Client: The target is the lipoic acid-binding regulatory protein from Thermodesulfobacteriota: MTDSSADNSTGTPCRPEINYPCIWEYRVIGTDRQRLTEIIMSACEPAVPTIRDGNRSSQGRYCSVNATVEVSSEDMRLAIFARISNNPEIKLVI

The starting nanobody, numbered sequentially along its chain, is: QVQLVESGGGLVQAGGSLRLSCAASGSGVSIGTMGWYRQAPGKQRELVAAIKVNGETLYADSVKGRFTLSRDNAKNTVYLQMNSLKPEDTAVYYCNVNIGINYWGQGTQVTVSS

Here is the predicted structure of the unmutated complex.
């Protein structure tokens, strides 16, 4: 009977714990949709993400790609983030 | 868990300057992308500036040349220097750190009077 844990907003835990494994989403911004996809696929190996194209910015300079992947641990989630975010072809992970 | 401590907002005359700061603490923040978003009344939250751990920055077109984002990796702290402020810069400014999940500060009001 802990399904009402959402009612604990009155000052109990401020940040719920992430329970692994879970499906995680990365939203990735860059200038070349195919390259974003390749970088994400490589960063997630051996896991295989589901990749969805996002919107283009006004003027068309930036595009986004959304990727979902099962992550088994915080270490995995952070490692994938770091591999994507530190690639110089990536403008931003949001 | 991640904590963000923002400071530096306030009221300023058009053409003036403010410096916002935000210190992040908690698991994973040292690899996170940090930055600032803003939200004016009746508008959606928009990116102002972001800086990666490697120092690479991204700015909204509306603030390029006027705002400078910098980062002290040893302190996990970012600073947004806002120069040549305009009334349209009036908004609540939110510090953000992204480590595969977005964490937000409580927001600091910036008001630019004409």
């Amino acid at each position: 009977m802990t399904d009402s844990s959402a009612d604990n907003s009155t000052g109990t835990p401020c940040r719920p714990e992430i329970n692994y494994p879970c499906i995680w989403e990365y939203r990735v911004i860059g200038t070349d949709r195919q390259r974003l996809t390749e970088i994400i696929m490589s960063a997630c190996e051996p896991a295989v993400p589901t990749i969805r194209d996002g919107n283009r910015s006004s003027q068309g300079r930036y595009c986004s790609v959304n990727a979902t992947v099962e992550v088994s641990s915080e270490d995995m989630r952070l490692a994938i983030f770091a591999r994507i975010s530190n690639n110089p072809e990536i403008k931003l992970v949001i | 868990q991640v904590q963000l401590v923002e400071s530096g907002g306030g009221l300023v005359q058009a053409g003036g300057s403010l410096r916002l700061s935000c210190a992040a603490s908690g698991s994973g923040v040292s690899i996170g992308t940090m930055g600032w978003y803003r939200q004016a009344p009746g508008k959606q939250r928009e990116l102002v500036a972001a800086i990666k751990v490697n120092g690479e920055t991204l700015y909204a077109d509306s603030v390029k040349g006027r705002f400078t984002l910098s980062r002290d990796n040893a302190k996990n702290t970012v600073y947004l220097q806002m120069n040549s402020l305009k009334p349209e810069d009036t908004a609540v400014y939110y510090c953000n750190v992204n480590i595969g999940i977005n964490y937000w500060g409580q927001g600091t009001q910036v008001t630019v009077s004409s």

Consultant: Every structure and binding outcome here is computed rather than measured.

Client: The first round is p.Asn98Phe/p.Ile99Phe/p.Gly100Ser, in the binder's CDR3. The original residues hydrogen-bond to target Val93, Arg77 and Trp24, respectively. Is binding better, or not?

Consultant: Not. It's predicted to be worse, with no reliable pose. Enlarging three neighbours may crowd the loop, but none can be singled out.

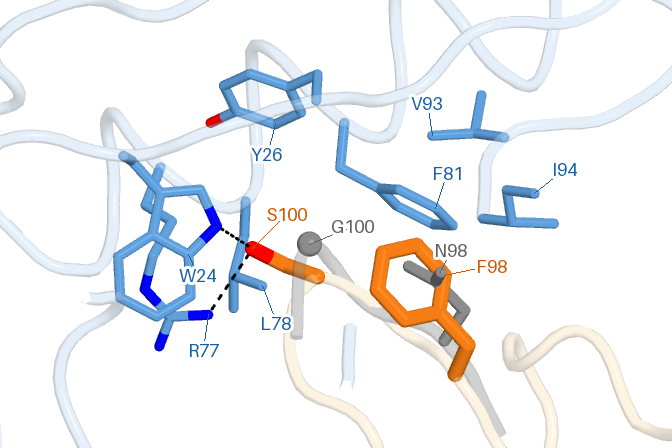
Mutations p.Gly100Ser/p.Asn98Phe near target Trp24, Phe81 and Val93, with old side chains gray, new ones orange and target residues blue. Dashes in these pictures mark polar contacts in a single prediction; a bond that most other predictions lack is treated as absent in the text.

Client: Next is p.Gly28Leu/p.Leu58Pro/p.Ile99Val. Gly28 in CDR1 has no stable partner, Leu58 in CDR2 meets target Tyr62 and Leu92, and Ile99 meets target Arg77 and Leu78. Is binding preserved, improved, or reduced?

Consultant: Preserved, in the prediction, so the start remains the reference. Leu28 reaches target Leu78, Pro58 meets target Lys91, and Val99 keeps isoleucine's contacts. The pose shifts and loses hydrogen bonds to target Ser85 and Asn87, perhaps cancelling the gains.

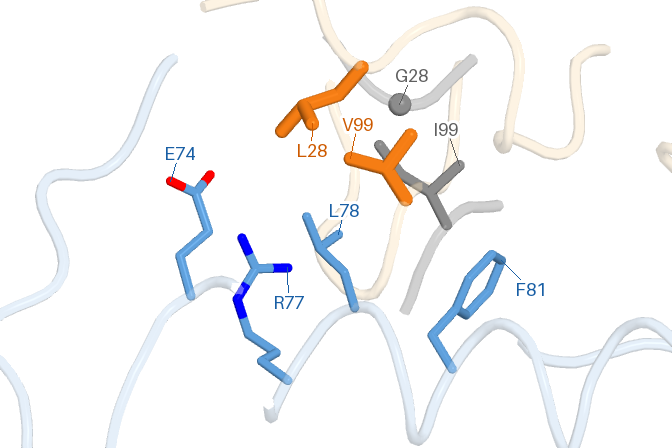
Mutations p.Ile99Val/p.Gly28Leu near target Arg77 and Leu78.

Client: Assume p.Gly100Asn were introduced, where glycine bonds to the backbone of target Trp24. Is binding predicted to drop?

Consultant: No, it's predicted to stay level. Asparagine hydrogen-bonds to target Trp24 and rests against its fellow aromatics Tyr26 and Phe81. Losses at target Ser85 and Leu92 may offset that, and the mutation is not kept.

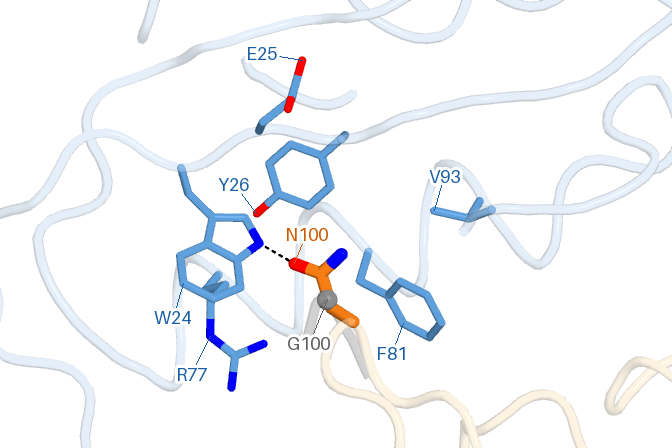
Mutation p.Gly100Asn near target Trp24, Tyr26 and Phe81.

Client: Binder Asn98 bonds to the backbone of target Val93 and touches Ile94 beside it. Is the p.Asn98Leu variant going to bind worse?

Consultant: Yes, worse by prediction, without a dependable pose. Leucine cannot make that side-chain hydrogen bond and apparently offers too little in exchange.

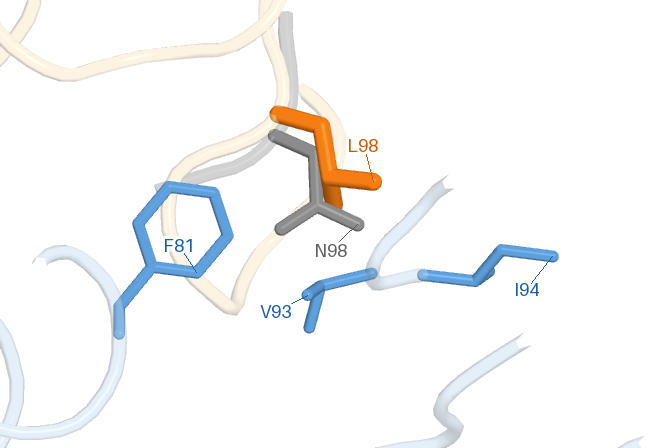
Mutation p.Asn98Leu near target Phe81, Val93 and Ile94.

Client: Is it true that p.Gly100Val, replacing the glycine bonded to target Trp24, would leave binding unaffected?

Consultant: No, predicted binding would drop, and the pose becomes uncertain. Since asparagine fits, valine's branching next to the backbone may be the difficulty.

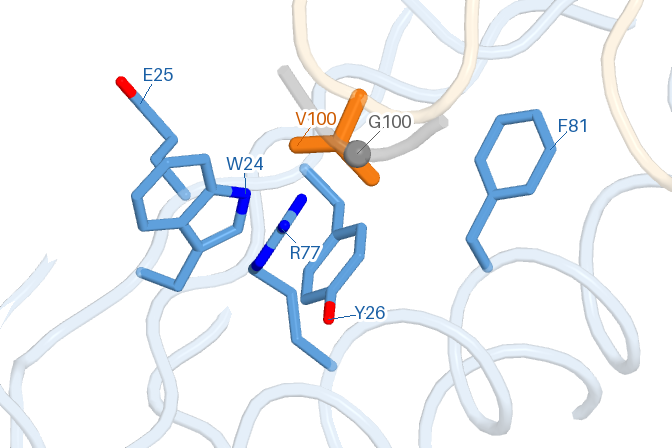
Mutation p.Gly100Val near target Trp24, Tyr26 and Phe81.

Client: Is it correct to say that p.Gly100Arg, at that same spot against target Trp24, outperforms the reference?

Consultant: Incorrect; it's predicted to underperform, with no convincing pose. A long, positive side chain probably fits poorly among aromatics and near target Arg77.

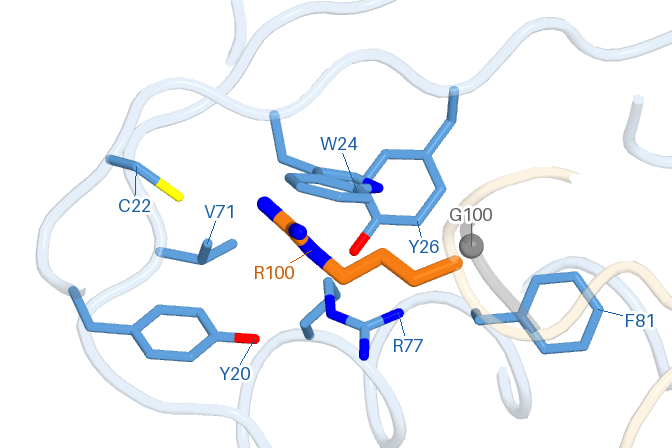
Mutation p.Gly100Arg, laid onto the earlier pose, near target Trp24 and Arg77.

Client: Binder Lys52, in CDR2, bonds to the backbone of target Ser85, Asn87 and Ile90. Leu58 touches target Tyr62 and Leu92, and Asn98 bonds to target Val93. Is binding better after p.Lys52Ala/p.Leu58Ile/p.Asn98Leu, or not?

Consultant: Not. It's modelled as worse, and no clear pose emerges. Alanine cannot replace lysine's bonds, but p.Asn98Leu is harmful alone, so lysine's importance remains untested.

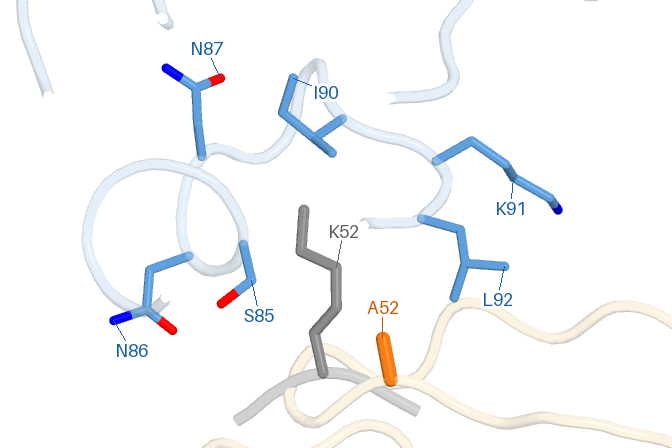
Mutation p.Lys52Ala near target Ser85, Asn87 and Ile90.

Client: In CDR3, Ile101 lies against target Trp24 and Arg77, Asn102 grazes target Ile94, and Tyr103 has no regular partner. Is binding preserved, improved, or reduced following p.Ile101Met/p.Asn102Leu/p.Tyr103Leu?

Consultant: Predicted to be preserved. Met101 meets target Pro16, Ile18 and Trp24, Leu102 rests on target Ile94, and Leu103 brushes target Arg15. Extra hydrophobic contact here seems to buy little, and the reference stands.

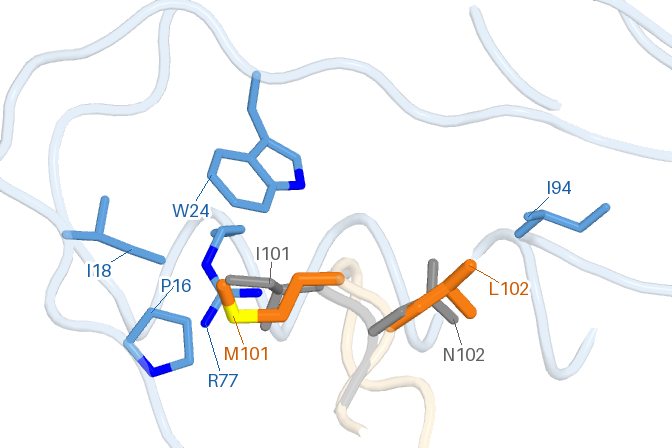
Mutations p.Ile101Met/p.Asn102Leu near target Pro16, Ile18, Trp24 and Ile94.

Client: Assume p.Ile31Val/p.Gly32Leu/p.Glu56Tyr were introduced. In CDR1, Ile31 touches target Leu78 and Gly32 skims target Phe81; CDR2's Glu56 skims target Pro88, Ile90 and Lys91. Is binding predicted to drop?

Consultant: Yes, predicted to drop, with no trustworthy pose. Added bulk at 32 or 56, or shorter reach at 31, could be responsible.

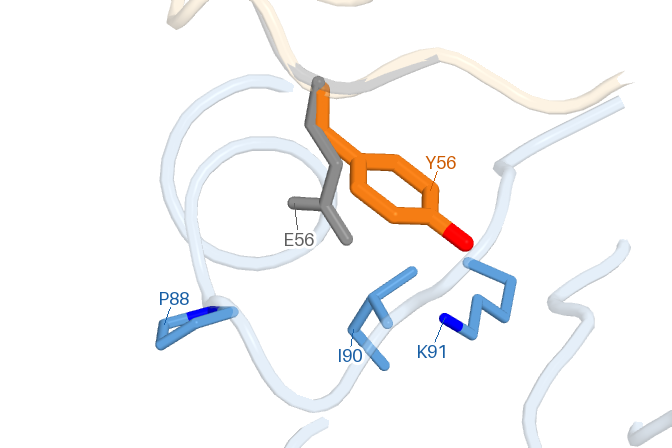
Mutation p.Glu56Tyr, laid onto the earlier pose, near target Pro88, Ile90 and Lys91.

Client: Is p.Gly32Ser, at the glycine skimming target Phe81, going to bind worse?

Consultant: No, about equally in the model. Serine makes the same faint contact and seems small enough to fit, though binder Asn98 loses touch with target Ile94. Glycine stays.

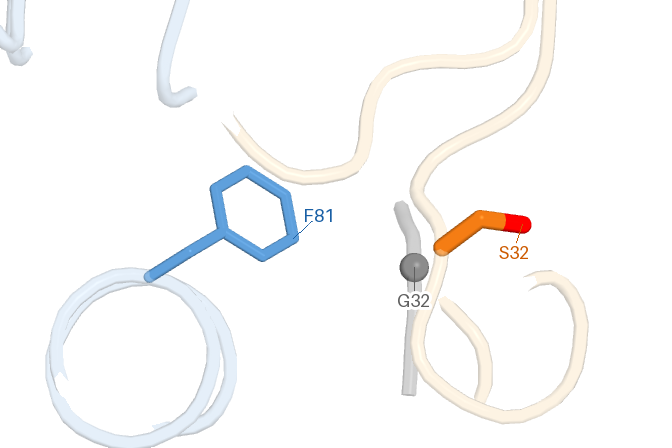
Mutation p.Gly32Ser near target Phe81.

Client: Is it true that p.Asn98Phe alone, replacing the asparagine that contacts target Val93 and Ile94, would leave binding unaffected?

Consultant: No, predicted binding would rise, making this the new reference. The ring lies against target Phe81, Val93 and Ile94. The pose shifts, bringing binder Ile31 onto target Ala82 while giving up some contacts, including a bond to target Ser85. A broad aromatic face may repay the lost Val93 hydrogen bond where leucine cannot. This also suggests the first round's trouble involves its companion mutations.

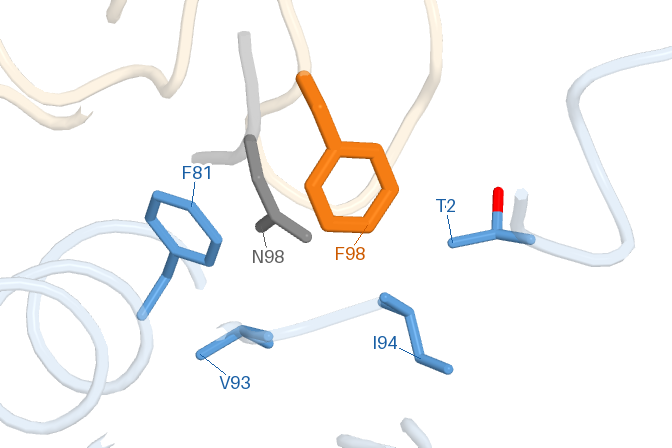
Mutation p.Asn98Phe near target Phe81, Val93 and Ile94.

Client: CDR2's Val53 only brushes target Asn86. Is it correct to say that p.Val53Ala outperforms the reference?

Consultant: Correct; it's predicted to outperform it by far, and is carried forward. Alanine brushes the same residue, so the contacts don't explain the gain.

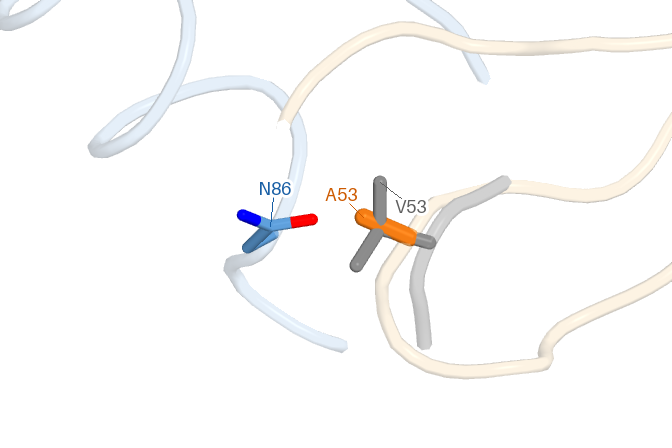
Mutation p.Val53Ala near target Asn86.

Client: CDR1's Ser27 now hydrogen-bonds to target Glu74, Gly32 skims target Phe81, and Ile99 meets target Arg77 and Leu78. Is binding better after p.Ser27Ile/p.Gly32Ser/p.Ile99Leu, or not?

Consultant: Not. It's predicted to be far worse, lacking a credible pose. Ser32 is tolerated in the starting design, so the lost hydroxyl at 27 or the altered shape at 99 seems likelier to matter.

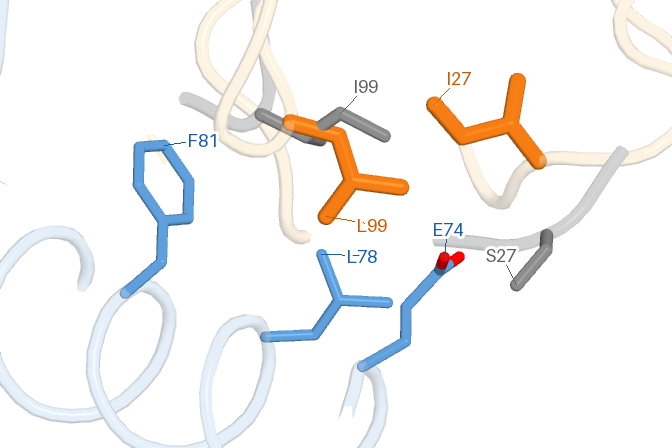
Mutations p.Ile99Leu/p.Ser27Ile, laid onto the earlier pose, near target Glu74 and Leu78.

Client: Lys52 bonds to the backbone of target Ser85 and Ile90, Phe98 covers target Phe81, Val93 and Ile94, and Gly100 lightly touches target Trp24, Arg77 and Phe81. Is binding preserved, improved, or reduced following p.Lys52His/p.Phe98Val/p.Gly100Phe?

Consultant: Sharply reduced, by prediction, with the pose unresolved. Shortening 52, removing the ring at 98 and crowding 100 are all plausible causes.

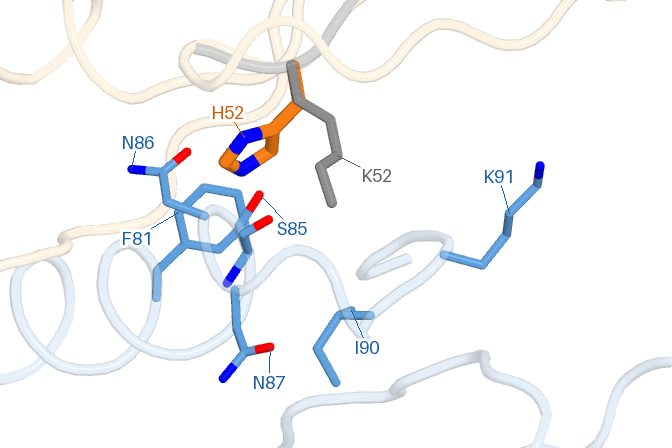
Mutation p.Lys52His, laid onto the earlier pose, near target Ser85 and Ile90.

Client: Assume p.Asn54Thr/p.Phe98Tyr/p.Ile99Asn were introduced. CDR2's Asn54 bonds to the backbone of target Asn86, Phe98 covers target Phe81, Val93 and Ile94, and Ile99 meets target Arg77 and Leu78. Is binding predicted to drop?

Consultant: Yes, predicted to drop, even though Tyr98 adds a bond to the backbone of target Ile94 and binder Glu56 gains a salt bridge with target Lys91. Thr54 touches target Asn86 without bonding. Asn99 keeps its backbone bond to target Arg77 but puts a polar group against Leu78 and Phe81 there. Either change might outweigh the gains.

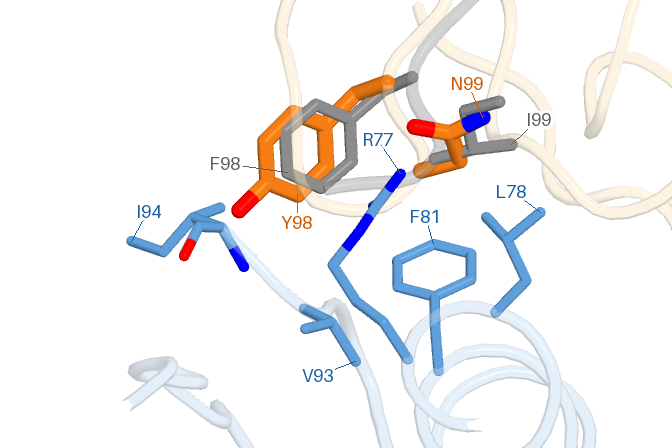
Mutations p.Phe98Tyr/p.Ile99Asn near target Leu78, Phe81 and Ile94.

Client: Binder Ile31 now spans target Leu78, Phe81 and Ala82. Is the p.Ile31Thr variant going to bind worse?

Consultant: Yes, it's expected to be worse. Threonine retains only target Ala82, and bonding to target Glu74 and packing with target Arg15 also disappear. This hydrophobic helix face probably needs more than a small polar side chain.

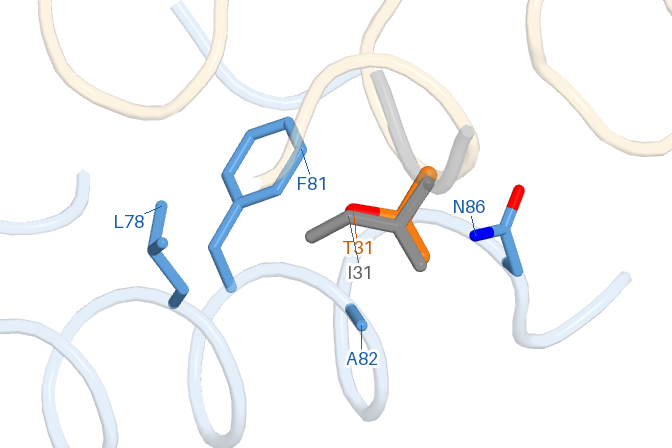
Mutation p.Ile31Thr near target Leu78, Phe81 and Ala82.

Client: In CDR2, Ala50 now has no lasting contact, Glu56 skims target Pro88, Ile90 and Lys91, and Leu58 touches target Leu92. Is it true that p.Ala50Met/p.Glu56Asp/p.Leu58Met would leave binding unaffected?

Consultant: No, predicted binding would rise, and all three are kept. Both methionines reach target Leu92, Met58 also meets target Lys91, and Asp56 just grazes target Pro88. Binder Asn54 gains packing against target Asn86. Long, flexible side chains may cover the strand better, though no single mutation can take the credit.

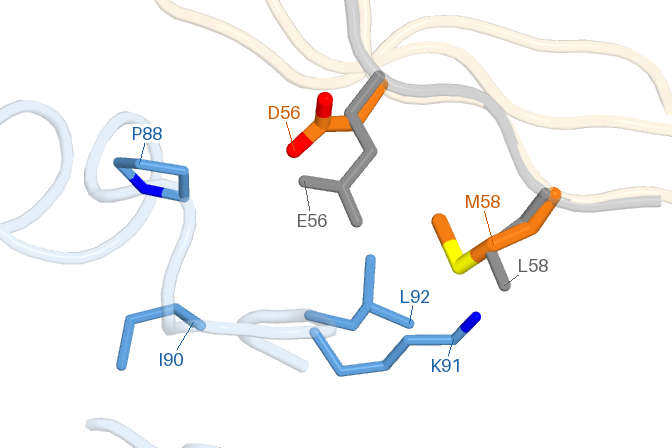
Mutations p.Leu58Met/p.Glu56Asp near target Pro88, Lys91 and Leu92.

Client: Ser27 now grazes target Glu74 and Leu78, Ile31 spans target Leu78, Phe81 and Ala82, and Asn54 hydrogen-bonds with target Asn86. Is it correct to say that p.Ser27Met/p.Ile31Tyr/p.Asn54Glu outperforms the reference?

Consultant: Incorrect; it's predicted to underperform by a wide margin. Met27 presses closer to its partners and Tyr31 keeps isoleucine's, but Glu54 loses the hydrogen bonds to target Asn86. That loss or the added bulk may be responsible.

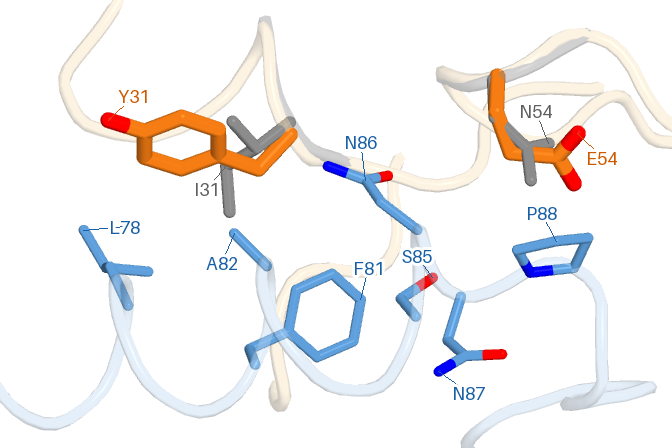
Mutations p.Ile31Tyr/p.Asn54Glu near target Leu78, Phe81, Ala82 and Asn86.

Client: Which design is best overall?

Consultant: The one carrying p.Ala50Met/p.Val53Ala/p.Glu56Asp/p.Leu58Met/p.Asn98Phe, predicted to bind far better than the start, with a confidently modelled interface: QVQLVESGGGLVQAGGSLRLSCAASGSGVSIGTMGWYRQAPGKQRELVAMIKANGDTMYADSVKGRFTLSRDNAKNTVYLQMNSLKPEDTAVYYCNVFIGINYWGQGTQVTVSS

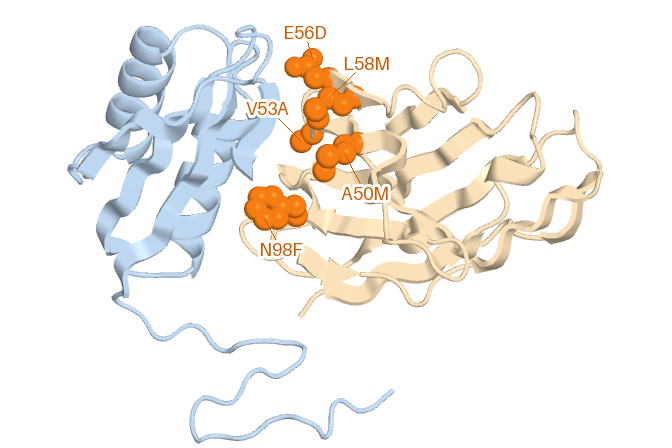
The final complex, with the target pale blue, the binder pale orange and side chains differing from the start as orange spheres.

Client: What does this target want from a binder?

Consultant: The predictions favor hydrophobic coverage of its helix and neighbouring strands. That means phenylalanine at binder position 98 against target Phe81, Val93 and Ile94, isoleucine at 31 on target Leu78, Phe81 and Ala82, and nonpolar residues at 99 and 101 against target Leu78 and Trp24, respectively. They also favor alanine over valine at 53, and methionines at 50 and 58 over target Leu92, tested only together with Asp56.

Binder Lys52 and Asn54 supply hydrogen bonds to the target backbone at Ser85, Ile90 and Asn86. Every variant replacing either is predicted to bind worse, though always alongside other mutations. The clearest things to avoid are leucine at 98, threonine at 31, and valine or arginine at 100. Added contacts alone do not ensure better predicted binding.